Fitting an antibody to a Streptomyces Ig domain

A protein surface built largely from loops, with aromatic rings lying among polar groups, poses two chemical problems at once. A binder has to cover the rings closely, and it has to offer hydrogen bonds to the polar atoms that it cuts off from water. Here that surface belongs to an Ig domain-containing protein from an unclassified Streptomyces, and the binder is an antibody Fv.

Target sequence: MFGDGTPPGGALSVANPGAQTCRFNQSCSIQVTASGGTAPLRLAASGLPFGLSIDPTTGRITGKPWQVGTLQVTATATDSTGASASTTFPLTVNWF

Starting design: VH: QVQLVQSGAEVKKPGSSVKVSCKASGGIFSNYAYSWVRQAPGQGLEWMGSIEPINDLTNYAQKFQGRVTITADESTSTAYMELSSLRSEDTAVYYCARFLSPAFIHWGQGTLVTVSS VL: DIQMTQSPSSVSASVGDRVTITCRASQGIDNLLNWYQQKPGKAPKLLIYAASRLQSGVPSRFSGSGSGTDFTLTISSLQPEDFATYYCQQLDIPVTFGQGTKVEIK

The predicted pose of the binder on its target:
Amino acid sequence: MFGDGTPPGGALSVANPGAQTCRFNQSCSIQVTASGGTAPLRLAASGLPFGLSIDPTTGRITGKPWQVGTLQVTATATDSTGASASTTFPLTVNWF
Amino acid sequence: QVQLVQSGAEVKKPGSSVKVSCKASGGIFSNYAYSWVRQAPGQGLEWMGSIEPINDLTNYAQKFQGRVTITADESTSTAYMELSSLRSEDTAVYYCARFLSPAFIHWGQGTLVTVSS
Amino acid sequence: DIQMTQSPSSVSASVGDRVTITCRASQGIDNLLNWYQQKPGKAPKLLIYAASRLQSGVPSRFSGSGSGTDFTLTISSLQPEDFATYYCQQLDIPVTFGQGTKVEIK
């Protein structure tokens, strides 16, 4: 068998964006990038501060955070077959 | 279930210092900011300052600048407020409060500090 | 510094009354305004955050409105447990509270 059923684009993965920093009540943008798997991909995030949300299609996290401190954000990609991959990164929101 | 438990009441003489502790449970200590707010008898709430333990950054109300020191110890999950050169008008209940999106959701029980000669 | 001015300083009301408390900021703070309730001998308790959002566990008779500089806390039908002092708060550094509004019987 010559890899019949080999997923296009390789194994599903989510790139870790590293430690991220935003400022309380200021516009913030973080790109989460997924690759591999079987399109279409959808992105979700957990652990985001109040005021931030992720666009499930683009993987862009945007908004004005209304929480201060360091949060552990987990970004999860899910592909059309139901496969998933995750990465976790720290997001620090400075009050001042 | 988050709790902020403060140290007990203190009676102090003018010119001395007081250090009040605030032990946090629930959540990861350094993920939050901690504030100190006092209330003199019959009066309103007065913010004294705040600390971000992850950065060890502090900010103080100008009224207390030079007399207040706010610190945090992650290993014990405890924030501290020390007020020096005490005067009778520093008699108040001192509260710690934890900043959680975007408000002071969790408060300690308060610590009465009485300054009398 | 942003000064917060509450009105009235006190209100005398009966159970079932509609009570309105206002808070004015000396400069614009968008909707980043919180309301707290405090009973004697107790720590403040969060009621409303971000001007209009009800904190979990707070009865729906409490509501908040406003943005910019003018904000309102409303108790639609006052209950016996609502006799307390209410404070508004803004979160720019330095943090400031309104002077408080005491809601009392009659």

All structures and binding outcomes here are computed, not measured. Each mutant is made from and compared with the baseline, meaning the best design so far. Binder residues are marked VH or VL and numbered sequentially along each chain.

Would the mutant with VL L32Y and VL Y49L be a stronger or a weaker candidate for binding? Neither; it is predicted to be equivalent. The starting design has no reliably defined position on the target. In the mutant, VL Tyr32 of CDR-L1 rests against target Asn25 and Trp66 and hydrogen-bonds to the backbone of target Lys64, while framework VL Leu49 finds no lasting partner. These contacts bring no advantage, so the starting design remains the baseline.

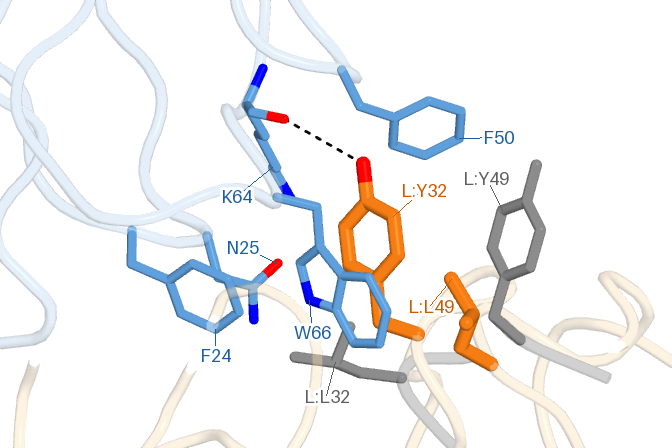
VL L32Y and Y49L with target Phe24, Asn25, Phe50, Lys64 and Trp66, showing old side chains in gray, new ones in orange and target residues in blue. In every panel, a dashed line is a polar contact in that particular model; the text follows the consensus of the predictions, so the two can differ.

Would VH T58I strengthen the binder's grip? No, predicted binding stays roughly where it was. This CDR-H2 edit trades a hydroxyl for more hydrocarbon, but neither version docks convincingly, and the edit is dropped.

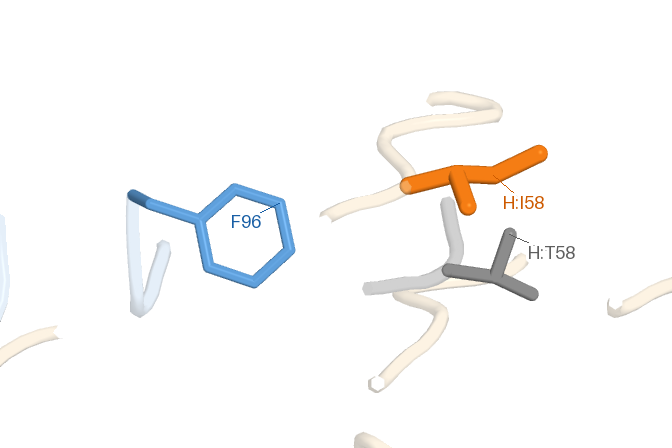
VH T58I with target Phe96.

Does VL Y49R make the binder stickier? No, it is modelled as about equally sticky. Replacing this framework ring with a positive charge leaves the binder's placement uncertain, and the baseline stands.

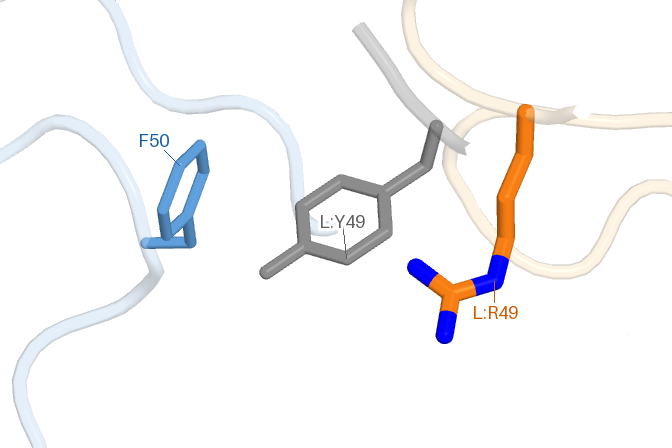
VL Y49R with target Phe50.

Is the VH N31P mutant worse at binding than the baseline? No, the two are predicted to be comparable. Proline restricts the backbone, here in CDR-H1, but no dependable interface emerges to interpret. VH Asn31 stays.

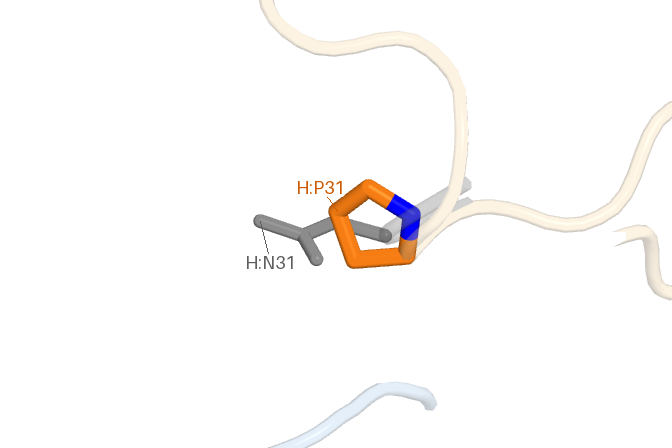
VH N31P, with the old binder laid onto the new pose.

If we introduced VH N31S and VL R53L, should we expect improvement? No, expect no meaningful change. A smaller polar residue in CDR-H1 and the loss of a charge in CDR-L2 still leave the docking unresolved. Neither edit is kept.

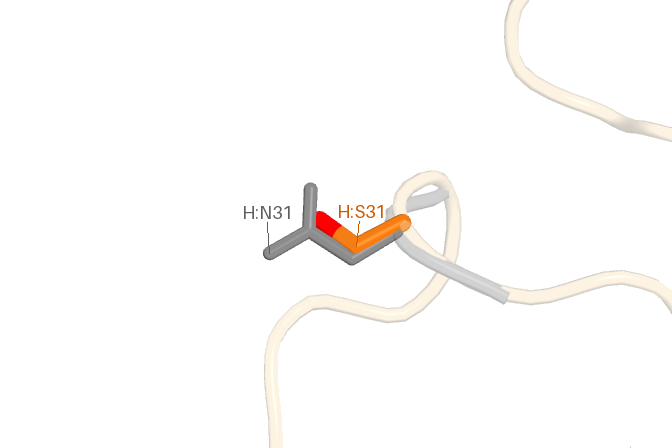
VH N31S, with the old binder superimposed on the new pose.

Would the VH L100K mutant be a stronger or a weaker candidate? Stronger, by prediction, and it becomes the baseline. The binder now takes a defined position on the target, yet VH Lys100 in CDR-H3 makes no consistent contact there. Its own contacts therefore do not explain the gain; an indirect effect on the loop's shape is one possibility.

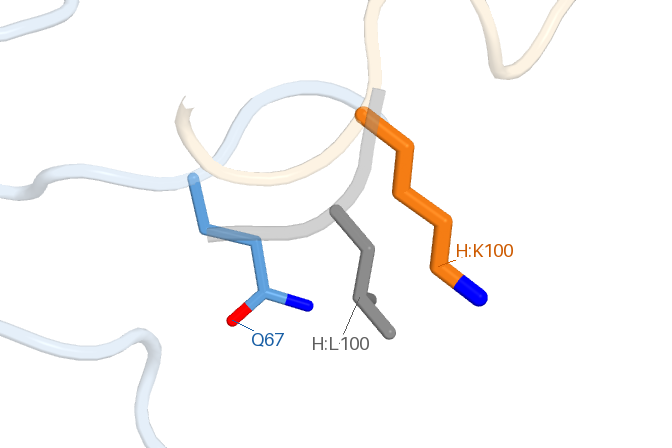
VH L100K with target Gln67.

Would VH F99L with VL I93G tighten the grip? No, the predicted grip weakens greatly, and both edits are dropped. In the baseline, VH Phe99 of CDR-H3 nestles against target Phe24, Val68 and Trp95, while VL Ile93 of CDR-L3 meets target Trp95 and Phe96. The mutant has no reliable placement. Both edits remove nonpolar bulk that probably helps cover the target's rings, though their effects cannot be separated.

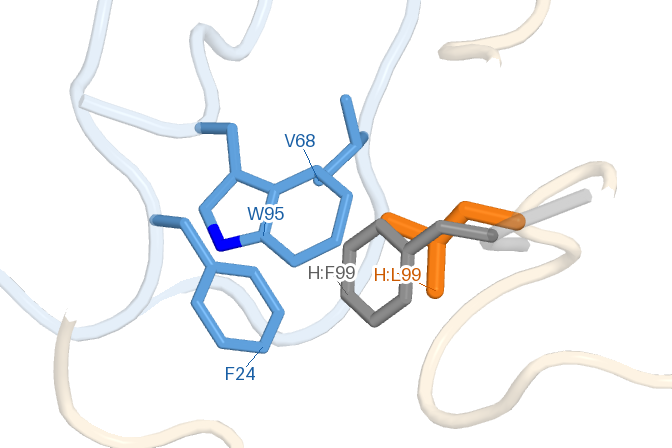
VH F99L with target Phe24, Val68 and Trp95.

Do VL L32Y and VL I93V make the binder stickier? No, it is computed to be far less sticky, so the baseline holds. VL Leu32 lies against target Phe24, Asn25 and Trp66, and VL Ile93 against target Trp95 and Phe96, but after the edits the docking becomes uncertain. Tyrosine may crowd the first patch, or valine may fall short of the second. VL L32Y appeared earlier in a neutral pair, so tyrosine cannot simply be blamed.

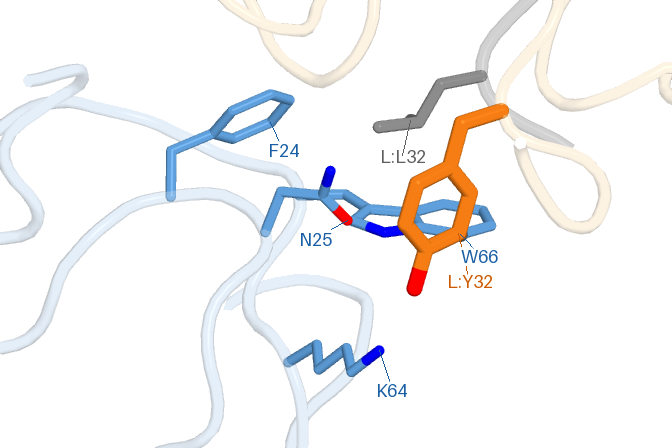
VL L32Y with target Phe24, Asn25, Lys64 and Trp66.

Is the mutant with VH N59D and VH S101P worse at binding than the baseline? Yes, it is predicted to be far worse and is set aside. VH Asn59 touches target Phe96 and VH Ser101 touches target Gln67 in the baseline, whereas the mutant finds no clear seat. A negative charge beside a nonpolar ring could be costly, as could a proline that reshapes CDR-H3.

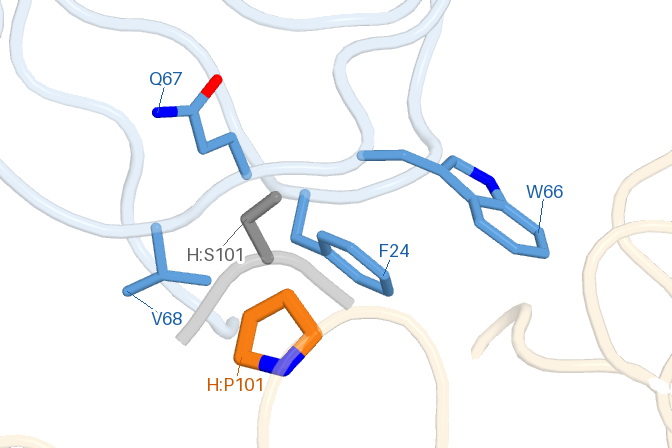
VH S101P with target Phe24, Trp66, Gln67 and Val68.

If we introduced VH S50W, should we expect the binder to improve? No, expect a steep decline. The small VH Ser50 of CDR-H2 fits against target Trp95 and Phe96, and with tryptophan there the complex is no longer well defined. This single edit suggests that the target's rings already fill the space and leave no room for another. Serine stays.

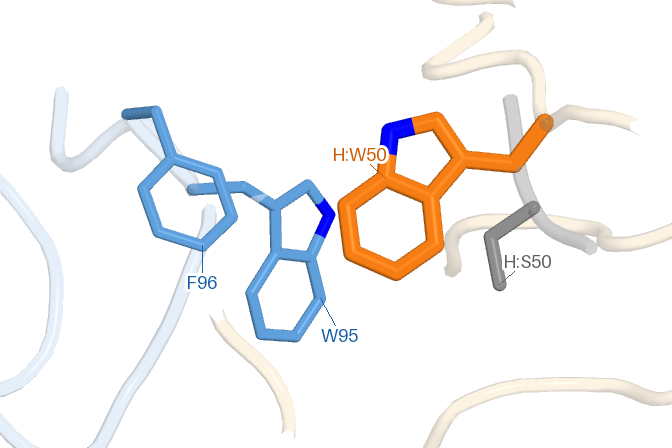
VH S50W with target Trp95 and Phe96.

Would VH E52I with VL L32A give a stronger or a weaker candidate? Much weaker, the prediction says, and neither edit is kept. VH Glu52 of CDR-H2 lies along target Asn94, Trp95 and Phe96 and hydrogen-bonds to the backbone of the latter two. An isoleucine side chain cannot form those bonds, and alanine has less reach than VL Leu32 toward target Phe24, Asn25 and Trp66. Either loss might explain why the mutant cannot be placed with confidence.

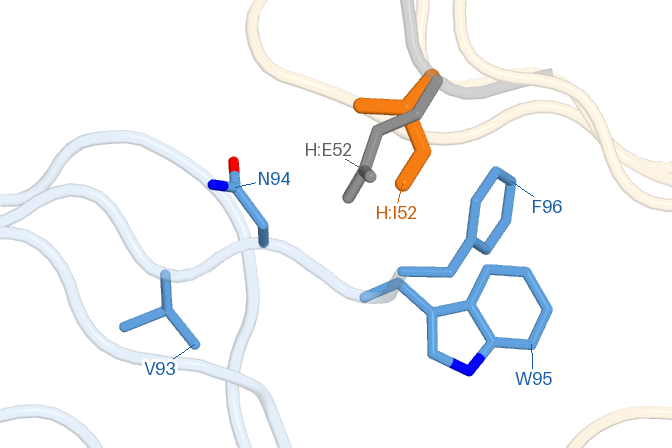
VH E52I with target Val93, Asn94, Trp95 and Phe96, the mutant laid onto the earlier design's pose.

Would VL R53V strengthen the hold on the target? No, it weakens the modelled hold, so arginine stays. VL Arg53 of CDR-L2 leans on target Phe50, whereas valine keeps no regular contact. Arginine's long chain and flat, charged tip suit an aromatic face, and valine is probably too short. Elsewhere, VH Ser101 gains contact with target Phe24 and a hydrogen bond to the backbone of target Val68, without making up the difference.

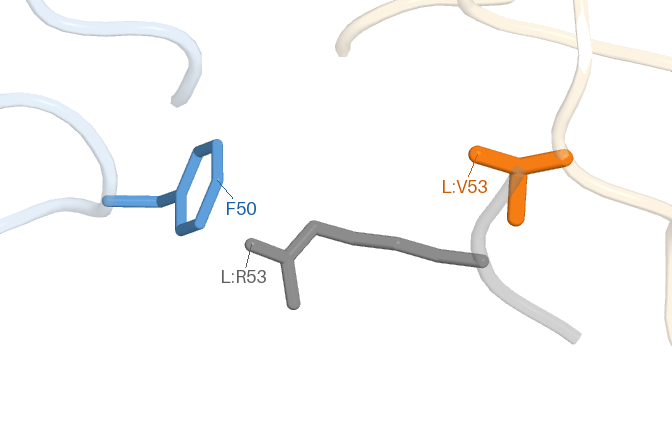
VL R53V with target Phe50.

Do VH E52I and VL I93M make the binder stickier? No, it is predicted to be less sticky, and the pair is dropped. VH Ile52 still meets target Trp95 and Phe96 but lacks glutamate's hydrogen bonds to their backbone and its contact with target Asn94. VL Met93 covers the same two rings as VL Ile93, and VH Ser101 gains contact with target Val68. The missing hydrogen bonds are the likeliest cause, although neither edit is tested alone.

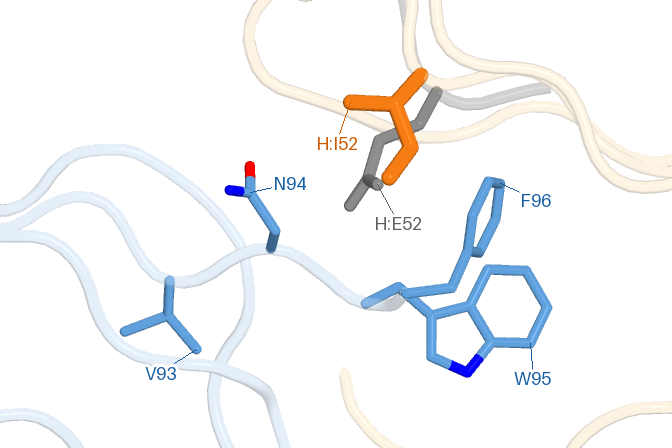
VH E52I with target Val93, Asn94, Trp95 and Phe96.

Is the mutant with VH T58E and VL N31M worse at binding than the baseline? No, it is predicted to be better, and both edits join VH L100K in the baseline. VH Glu58 only grazes target Phe96, as threonine did. VL Met31 of CDR-L1 rests on target Trp66, as asparagine did, while VH Ser101 loses contact with target Gln67. Methionine may suit the tryptophan ring better, but the contacts do not clearly explain the gain.

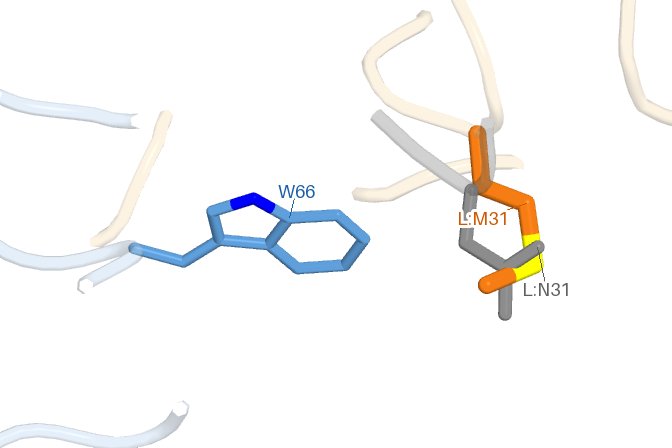
VL N31M with target Trp66.

If we introduced VH F99S and VL L32I, should we expect improvement? No, expect a large decline, which leaves the baseline unchanged. VH Phe99 and VL Leu32 both press on target Phe24, the former also reaching target Val68 and Trp95, the latter target Asn25 and Trp66. The mutant has no trustworthy docking. Serine probably leaves a gap where the ring was, and isoleucine's different branching may add to the mismatch.

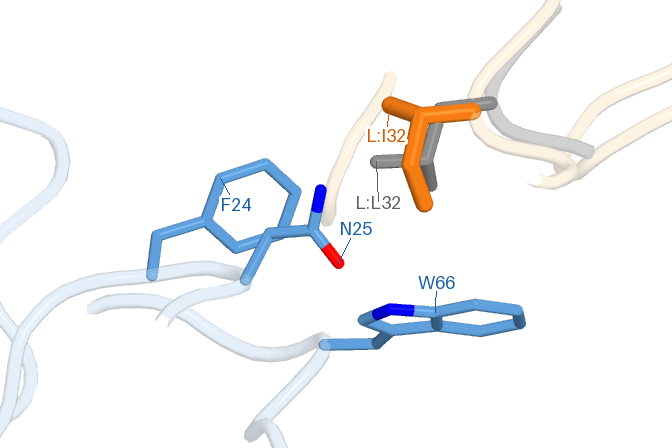
VL L32I with target Phe24, Asn25 and Trp66.

Would VH F104R with VL I93M give a stronger or a weaker candidate? Far stronger, by prediction, and both edits are kept. VH Phe104 of CDR-H3 sits against target Trp95, whereas arginine merely brushes target Gln67. VL Met93 retains isoleucine's contacts with target Trp95 and Phe96. Elsewhere, VH Lys100 now meets target Gln67, VL Asp30 forms a salt bridge with target Lys64, and VL Asp92 hydrogen-bonds to target Asn25. VH Ser50 parts from target Trp95, and VL Met31 from target Trp66. The binder may have shifted toward a better polar fit, but neither edit can take sole credit.

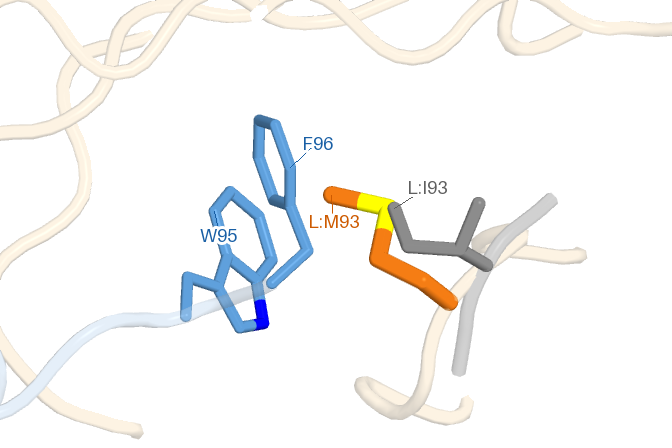
VL I93M with target Trp95 and Phe96.

That mutant is the best design overall, predicted to bind far better than the start, with a confidently modelled interface. It carries VH T58E, L100K and F104R, together with VL N31M and I93M.

Final design: VH: QVQLVQSGAEVKKPGSSVKVSCKASGGIFSNYAYSWVRQAPGQGLEWMGSIEPINDLENYAQKFQGRVTITADESTSTAYMELSSLRSEDTAVYYCARFKSPARIHWGQGTLVTVSS VL: DIQMTQSPSSVSASVGDRVTITCRASQGIDMLLNWYQQKPGKAPKLLIYAASRLQSGVPSRFSGSGSGTDFTLTISSLQPEDFATYYCQQLDMPVTFGQGTKVEIK

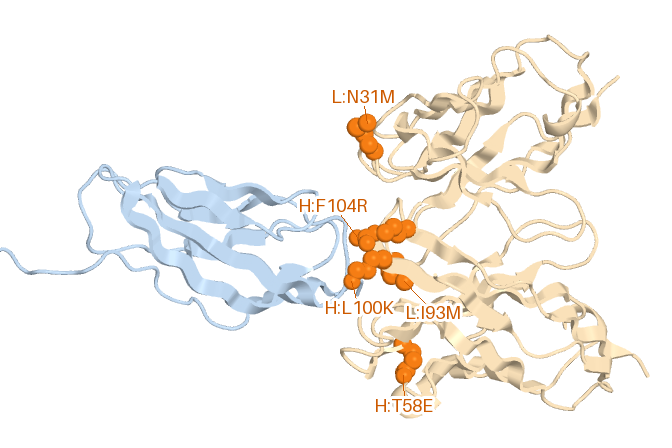
The whole final complex, with the target in pale blue, the binder in pale orange and side chains that differ from the start as orange spheres.

The predictions favor a binder that fits closely around the target's aromatic rings. Target Trp95 and Phe96 take nonpolar cover from VL Met93, VL Val95 and VH Leu57, with the small VH Ala33 and Ser50 leaving room and neutral VH Asn59 alongside. An aromatic ring at VH 99 spans target Phe24, Val68 and Trp95, while VL Leu32 and VH Pro102 cover target Phe24 and Trp66.

Around this core, they favor polar partners: VH Glu52 for the backbone of target Trp95 and Phe96, VH Lys100 for the backbone of target Val68, and VL Asp30 and Asp92 for target Lys64 and Asn25, respectively. They disfavor a bulky ring at VH 50 and valine in place of VL Arg53. With less certainty, because these edits came in pairs, they also argue against shrinking VH Phe99 or the side chain at VL 93, replacing VL Leu32, making VH 52 nonpolar, or combining aspartate at VH 59 with proline at VH 101.